# Interface edits in a minibinder against a CysQ family nucleotidase

The surface covered by the binder was a mostly nonpolar stretch of helices, bordered by polar loops and the N-terminus of the target. That target was a CysQ family 3'(2'),5'-bisphosphate nucleotidase from Caulobacteraceae, possibly a single domain of the protein. The 85-residue minibinder met it with an acidic N-terminal loop and its first two helices. All structures and binding outcomes were computed, and none has experimental support.

Target: PIRVRERPADAVALVSHSISDEDALRLAARNGCTQWQGMDSSLKFCLIAEGRFDAYPRTGPTSEWDTAAGQAVLEAAGGRVLAEDGRPLAYGKPGFLNGPFSAIGA

Starting design: GDDDDDDDDEEDIAFLKRLKKLIKRVGKEDREKVVRALEIVSMKAKHKAKKNSELAKLLKEVVRDMIEEYPEQKDELEKILKLVS

This is the structural model for those sequences.
Amino acid sequence: PIRVRERPADAVALVSHSISDEDALRLAARNGCTQWQGMDSSLKFCLIAEGRFDAYPRTGPTSEWDTAAGQAVLEAAGGRVLAEDGRPLAYGKPGFLNGPFSAIGA
Amino acid sequence: GDDDDDDDDEEDIAFLKRLKKLIKRVGKEDREKVVRALEIVSMKAKHKAKKNSELAKLLKEVVRDMIEEYPEQKDELEKILKLVS
């Protein structure tokens, strides 16, 4: 069965290629990760769900269409996708726009 | 930024291929979540599928595979199949 991994000491965040190395390091640390890797694609959710990576923090804008399917897969594997307020990322918002979020394995 | 816009046909195809591999690996309590993921991808992709026969074929394949594996979700999955047909 698909399952997020237990978080290792050297946890790895996935981030968009569009952000600077400085911001990537900052976002990784904010999510308890010591490493990061760039990737563009909703596959980030799937890789966390498969236990290959640990977090995907996002500060840039996304549409609900960009996150909903990945969120469903990650949640099925025991992960979470959290908005800034710490609650699950909600859907049906005006304009179908997300604010910042963190997709998290363990 | 708008760097993770997943509107590209290649992105939908890649996601569907990975989802297809995951169907048998999802626990019974989580199947609804995966069906919802397929519904969302299908709504996103339905206009593109009219112009891209590979995408259209893959969507139908994934839906049919899920009907076989998740018979308790059959009614919802058949709605999705109509959406992409």
């Amino acid at each position: 069965p698909i399952r997020v991994r237990e978080r290792p000491a050297d946890a790895v965040a996935l981030v968009s290629h569009s952000i600077s190395d400085e911001d990537a390091l900052r976002l990784a640390a904010r999510n308890g990760c010591t490493q990061w890797q760039g990737m563009d694609s909703s596959l980030k959710f799937c890789l966390i769900a498969e236990g290959r990576f640990d977090a995907y923090p996002r500060t840039g804008p996304t549409s609900e269409w960009d996150t909903a399917a990945g969120q469903a897969v990650l949640e099925a594997a025991g992960g979470r996708v959290l908005a800034e307020d710490g609650r699950p990322l909600a859907y049906g918002k005006p304009g179908f726009l997300n604010g910042p979020f963190s997709a998290i394995g363990a | 930024g708008d760097d993770d816009d997943d509107d590209d046909d290649e992105e939908d195809i890649a996601f569907l291929k990975r989802l297809k591999k995951l169907i048998k690996r999802v626990g019974k309590e989580d199947r609804e979540k995966v069906v919802r993921a397929l519904e969302i991808v299908s709504m996103k992709a339905k206009h593109k599928a009219k112009k891209n026969s590979e995408l259209a074929k893959l969507l139908k394949e994934v839906v049919r595979d899920m009907i076989e594996e998740y018979p308790e979700q059959k009614d919802e999955l058949e709605k999705i199949l109509k959406l992409v047909s």

A script chose the edits, all of them in the binder. Each design was made from the incumbent, the best design up to that point, and its edits were carried forward only if it improved on that incumbent.

## 1. L22→A + K33→F

Binder L22, in helix 1, lay against target I2 and E50, while K33, in helix 2, rested on target A72. The predicted affinity conferred by L22→A + K33→F trailed far behind that of the incumbent. No reliable bound arrangement emerged. Shortening the leucine may have left a gap, or the ring may have crowded helix 2, but the pairing could not separate these effects.

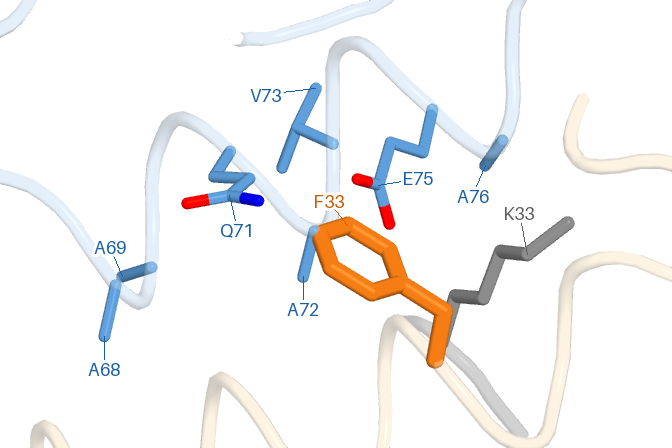
K33→F, laid onto the earlier design's pose near target A72 and E75, with the old side chain gray, the new one orange and target residues blue. Dashes in these pictures mark polar contacts in a single prediction; the text goes by what most predictions agree on, which may be fewer bonds.

## 2. E11→D + R25→L

Both positions lay in helix 1, where E11 touched target S41 and R25 met target P1 and formed a backbone-to-backbone hydrogen bond with target I2. In the presence of E11→D + R25→L, predicted binding appeared diminished. The binder's placement became uncertain. Both replacements were shorter and may have lost reach, though neither was tested alone.

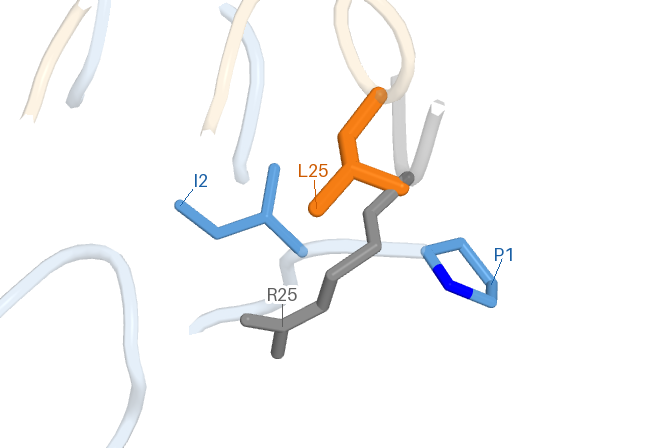
R25→L beside target P1 and I2.

## 3. F15→M

The ring of F15, in helix 1, covered target C46, A69 and G70. Owing to F15→M, the modelled complex weakened, and it could not be positioned with confidence. Such small target residues leave room for a broad, rigid side chain, and flexible methionine probably filled that space less well.

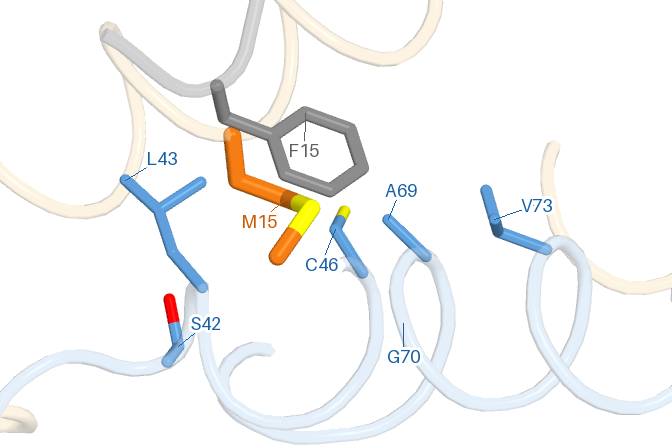
F15→M among target S42, C46, A69 and G70.

## 4. D6→H + E11→Y

D6, in the N-terminal loop, sat near the like charge of target D66, and E11 touched target S41. The affinity computed for D6→H + E11→Y fell below the incumbent's. No dependable pose was obtained. Any relief of charge repulsion was evidently insufficient, perhaps because the bulky rings fitted poorly along this polar edge.

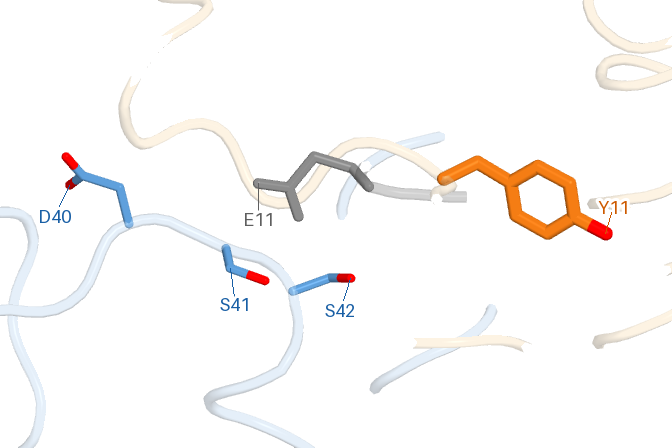
E11→Y, laid onto the earlier design's pose, with target D40, S41 and S42.

## 5. F15→M + K44→R

F15 occupied the patch formed by target C46, A69 and G70, and K44, in helix 2, lay along target W65. With F15→M + K44→R present, predicted binding appeared greatly diminished. The binding mode was unresolved. The loss exceeded that of F15→M alone, suggesting that arginine carried its own cost, possibly through its wider head group.

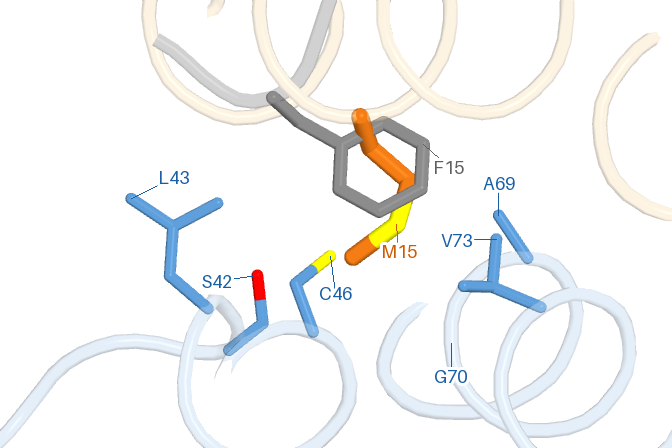
F15→M with target L43, C46, A69 and G70.

## 6. D4→P

D4, in the N-terminal loop, formed a salt bridge with target R58. Owing to D4→P, the predicted complex strengthened, and this design became the incumbent. The proline rested against target P61, and binder I40 gained contacts with target E64 and Y91. Proline restricts the backbone, so a stiffer, less acidic loop with a nonpolar contact may have been worth more than the salt bridge.

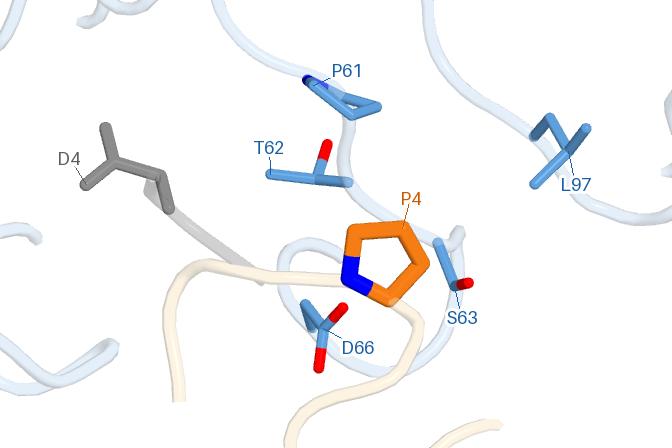
D4→P near target P61, S63 and D66, with the old binder laid onto the new pose.

## 7. D30→V + I40→V

Within helix 2, D30 touched target A76, and I40 nestled among target E64, W65, A68 and Y91. The expected affinity with D30→V + I40→V was far below that of the incumbent. The model gave no trustworthy placement. Valine may have been too short for the site that I40 filled, although losing the aspartate at the start of the helix could also have mattered.

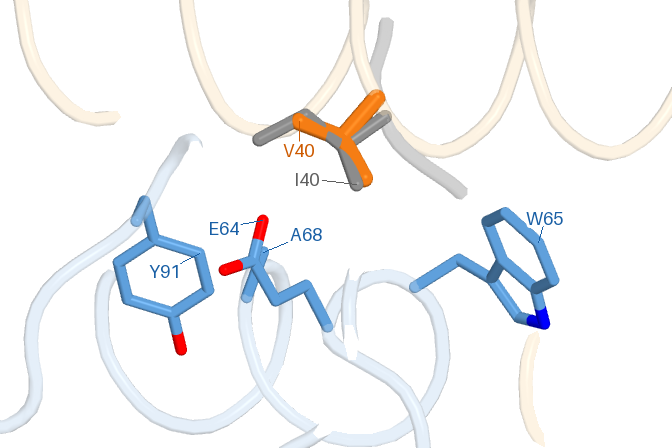
I40→V among target E64, W65, A68 and Y91.

## 8. V26→L

V26, in the loop between helices 1 and 2, only grazed target A76. In the presence of V26→L, modelled binding appeared sharply diminished, and the docking geometry was uncertain. So marginal a contact did not explain the loss. The longer, differently branched leucine may have disturbed the binder's own turn.

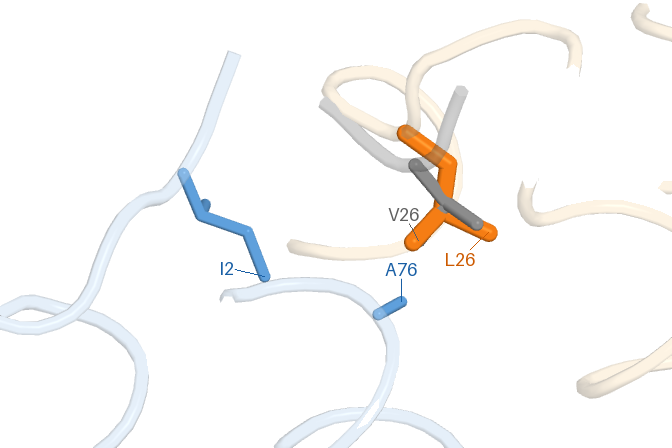
V26→L near target I2 and A76.

## 9. V34→G

V34, in helix 2, pressed against target A72. As a result of V34→G, the computed complex weakened greatly, leaving no convincing bound pose. Glycine has no side chain with which to cover the alanine, so the edit probably removed useful nonpolar contact and may have loosened the helix locally.

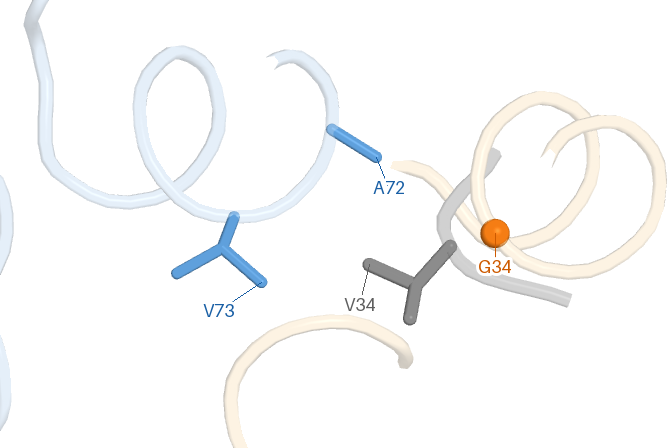
V34→G facing target A72 and V73.

## 10. R18→N

R18, in helix 1, ran past target L43 and C46 and formed a salt bridge with target E50, close to the like-charged target R52. The predicted affinity conferred by R18→N fell far short of the incumbent's. No pose could be assigned reliably. Asparagine was probably too short to lie across the nonpolar residues and still reach the glutamate.

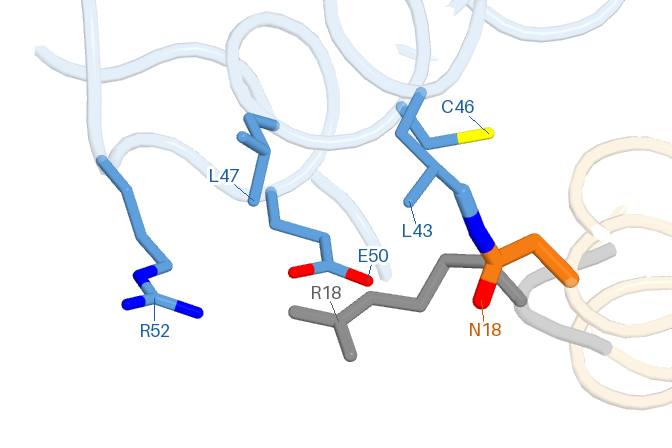
R18→N with target L43, C46, E50 and R52.

## 11. R25→Y

R25 lay along target P1 and I2, and its backbone was hydrogen-bonded to that of I2. With R25→Y, predicted binding appeared much diminished, and the binder lacked a well-defined position. Tyrosine could in principle make the same backbone bond, which implicated the side chain. Long, flexible arginine may have followed the target's N-terminus better than either this ring or the earlier leucine.

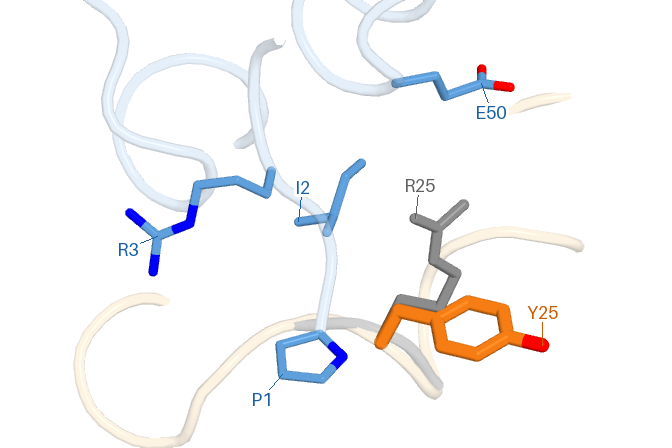
R25→Y, laid onto the earlier design's pose, beside target P1, I2 and R3.

## 12. K33→E

In the incumbent, K33 touched target A72 and formed a salt bridge with target E75. Owing to K33→E, the modelled complex strengthened, and the edit joined D4→P in a new incumbent. The glutamate sat near the like charge of target E75, and binder I40 lost its contact with target E64. These changes did not explain the gain, but they suggested that the salt bridge was dispensable.

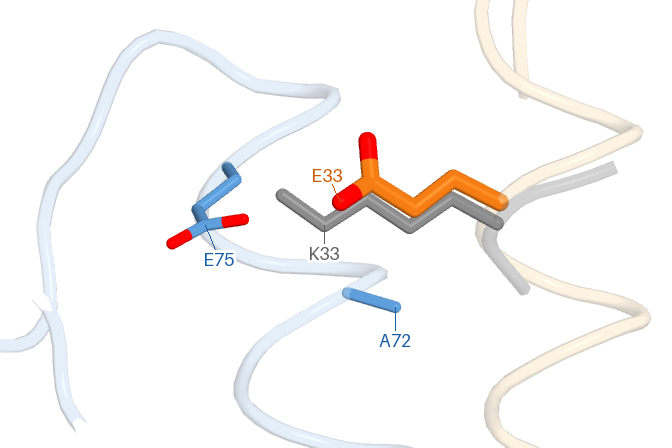
K33→E next to target A72 and E75.

## 13. K44→R + V63→I

K44 leaned on target W65, whereas binder V63, in helix 3, had no persistent contact with the target. The affinity predicted for K44→R + V63→I trailed the incumbent's by a wide margin. The arginine still met W65 and the isoleucine stayed off the interface, so the contacts offered no explanation. K44→R had also accompanied a large loss in design 5, though altered packing within the binder remained possible here.

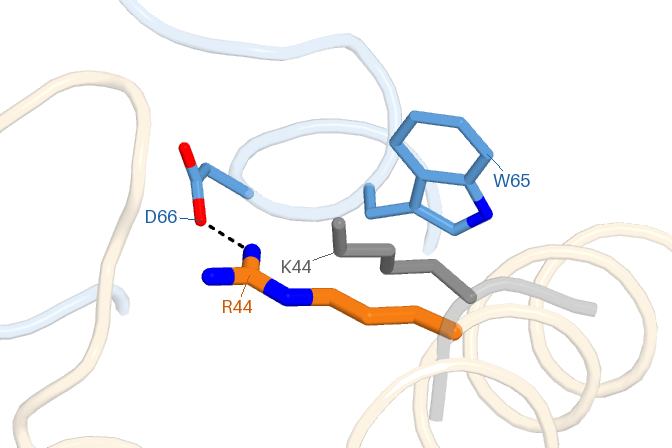
K44→R beside target W65 and D66.

## 14. A37→G

The methyl group of A37, in helix 2, sat against target A68 and A69. In the presence of A37→G, predicted binding appeared enhanced, and the edit was carried forward. The glycine only brushed those alanines, while binder V34 gained a contact with target V73. Removing the methyl may have let helix 2 settle closer, outweighing the usual cost of glycine in a helix.

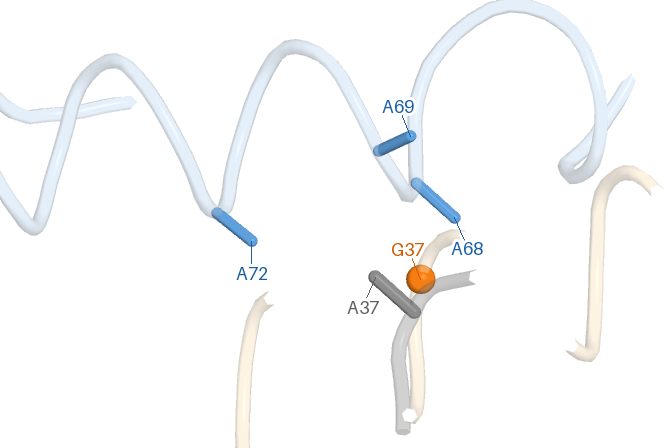
A37→G opposite target A68, A69 and A72.

## 15. E11→P + F15→L

E11 touched target D40 and S41, with a backbone hydrogen bond to S41, while F15 covered target S42, C46, A69 and G70. Owing to E11→P + F15→L, the computed complex weakened severely. The proline made no lasting target contact, and the leucine reached only S42. Proline lacks a backbone amide hydrogen and leucine is smaller than phenylalanine, so both edits plausibly contributed.

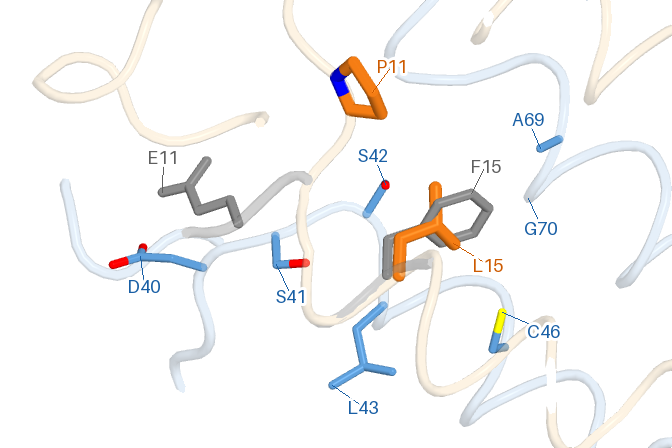
E11→P + F15→L with target D40, S41, S42, C46, A69 and G70.

## 16. R18→A + D30→E

R18 touched target C46 and paired with target E50, and D30 rested on target A76. The modelled affinity conferred by R18→A + D30→E was much lower than the incumbent's. The new residues kept the contacts with C46 and A76, respectively, but the link to E50 disappeared. That was the likelier cause, in keeping with R18→N, although D30→E could not be excluded.

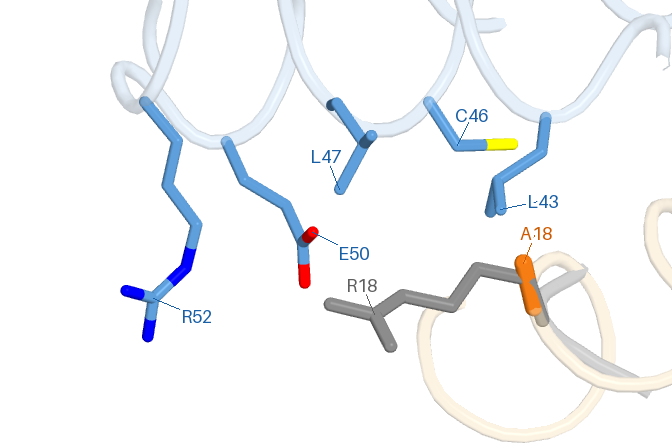
R18→A with target C46, L47, E50 and R52.

## 17. G27→P + V41→F

G27, in the loop after helix 1, had no stable target contact, and V41, in helix 2, lightly touched target W65 and A69. With G27→P + V41→F present, predicted binding appeared enhanced, and both edits entered the incumbent. The proline skimmed target P1, I2 and A76, and the phenylalanine only grazed W65. Such faint contacts explained little. A stiffer turn or fuller packing within the binder may have helped, but neither edit could be credited alone.

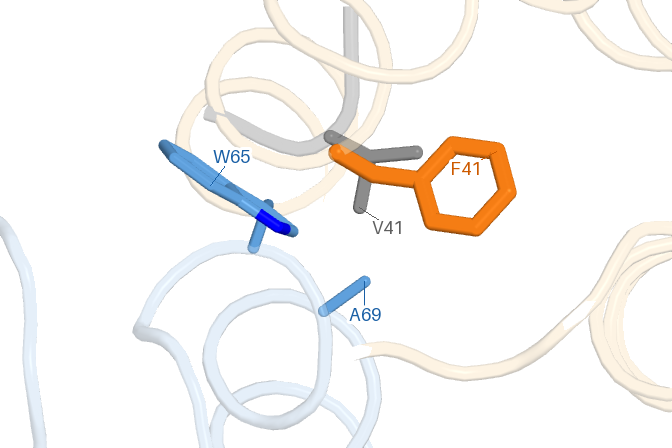
V41→F near target W65 and A69.

## 18. D6→L + A14→F

D6 was hydrogen-bonded to target S63 and W65 and lay against W65, near target D66. A14, in helix 1, just reached target S41 and L43. After D6→L + A14→F, the predicted complex stayed about as strong as before, and the incumbent was retained.

The leucine had no consistent target contact, and the phenylalanine remained marginal. Binder D7 lost its backbone hydrogen bond and contact with target D66, binder D12 was no longer close to that residue, and binder R18 regained target L43. Reduced repulsion among the acidic residues may have offset the lost bonds.

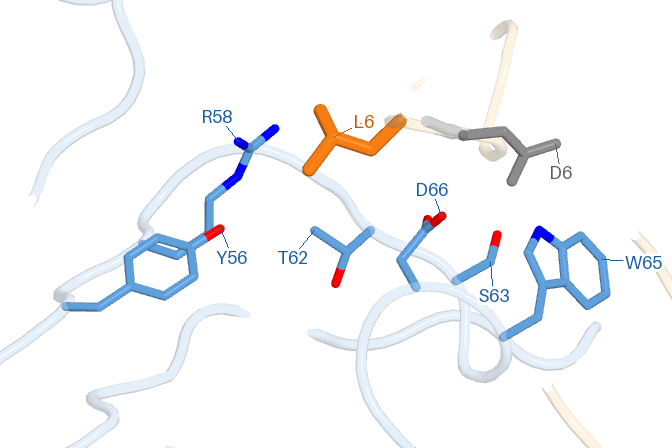
D6→L with target S63, W65 and D66.

## 19. R18→Q

R18 stretched over target C46 and L47 to its salt bridge with target E50, still close to target R52. The predicted affinity conferred by R18→Q roughly equalled that of the incumbent, and the edit was not kept. Glutamine preserved both nonpolar contacts and formed a hydrogen bond with E50, without placing a positive charge near R52. Together with the asparagine and alanine designs, this suggested that reaching E50 with a hydrogen-bond donor mattered more than charge.

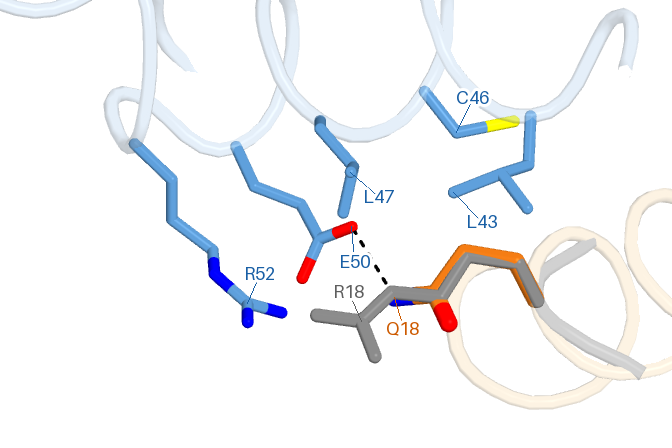
R18→Q with target C46, L47, E50 and R52.

## The final design and the target's preferences

The best design overall was design 17, carrying D4→P + G27→P + K33→E + A37→G + V41→F. Its predicted binding was far better than that of the starting design, and its interface was modelled with confidence.

Final design: GDDPDDDDDEEDIAFLKRLKKLIKRVPKEDREEVVRGLEIFSMKAKHKAKKNSELAKLLKEVVRDMIEEYPEQKDELEKILKLVS

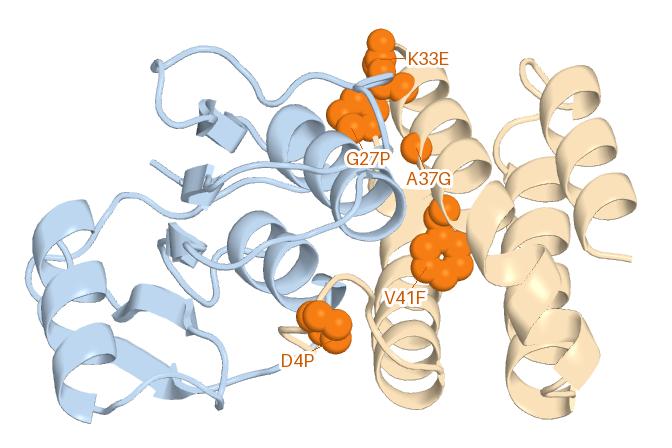
The whole final complex, with the target pale blue, the binder pale orange and the side chains that differ from the start as orange spheres.

In helix 1, the predictions favored a broad aromatic ring at binder position 15, over target S42, C46, A69 and G70. Position 18 called for a long hydrogen-bond donor, arginine or glutamine, able to reach target E50. Arginine was preferred at position 25, along the target's N-terminus. Binder E11, against target D40 and S41, and L22, against target I2, C46 and E50, also carried the interface, but were edited only in pairs.

In helix 2, the predictions favored valine at position 34, against target A72 and V73, and glycine at position 37, opposite target A68 and A69. Paired edits gave weaker support for retaining D30 at target A76, I40 at target W65, A68 and Y91, and K44 at target W65. Proline was favored at position 4, as was proline at 27 together with phenylalanine at 41. The salt bridges from positions 4 and 33 appeared expendable, with glutamate preferred to lysine at 33.

The edits to avoid, on these predictions, were smaller or more flexible side chains at 15, short ones at 18, tyrosine at 25, leucine at 26, glycine at 34 and probably arginine at 44. Overall, the models favored close nonpolar packing across the target's small helical residues, with a polar side chain long enough to engage target E50.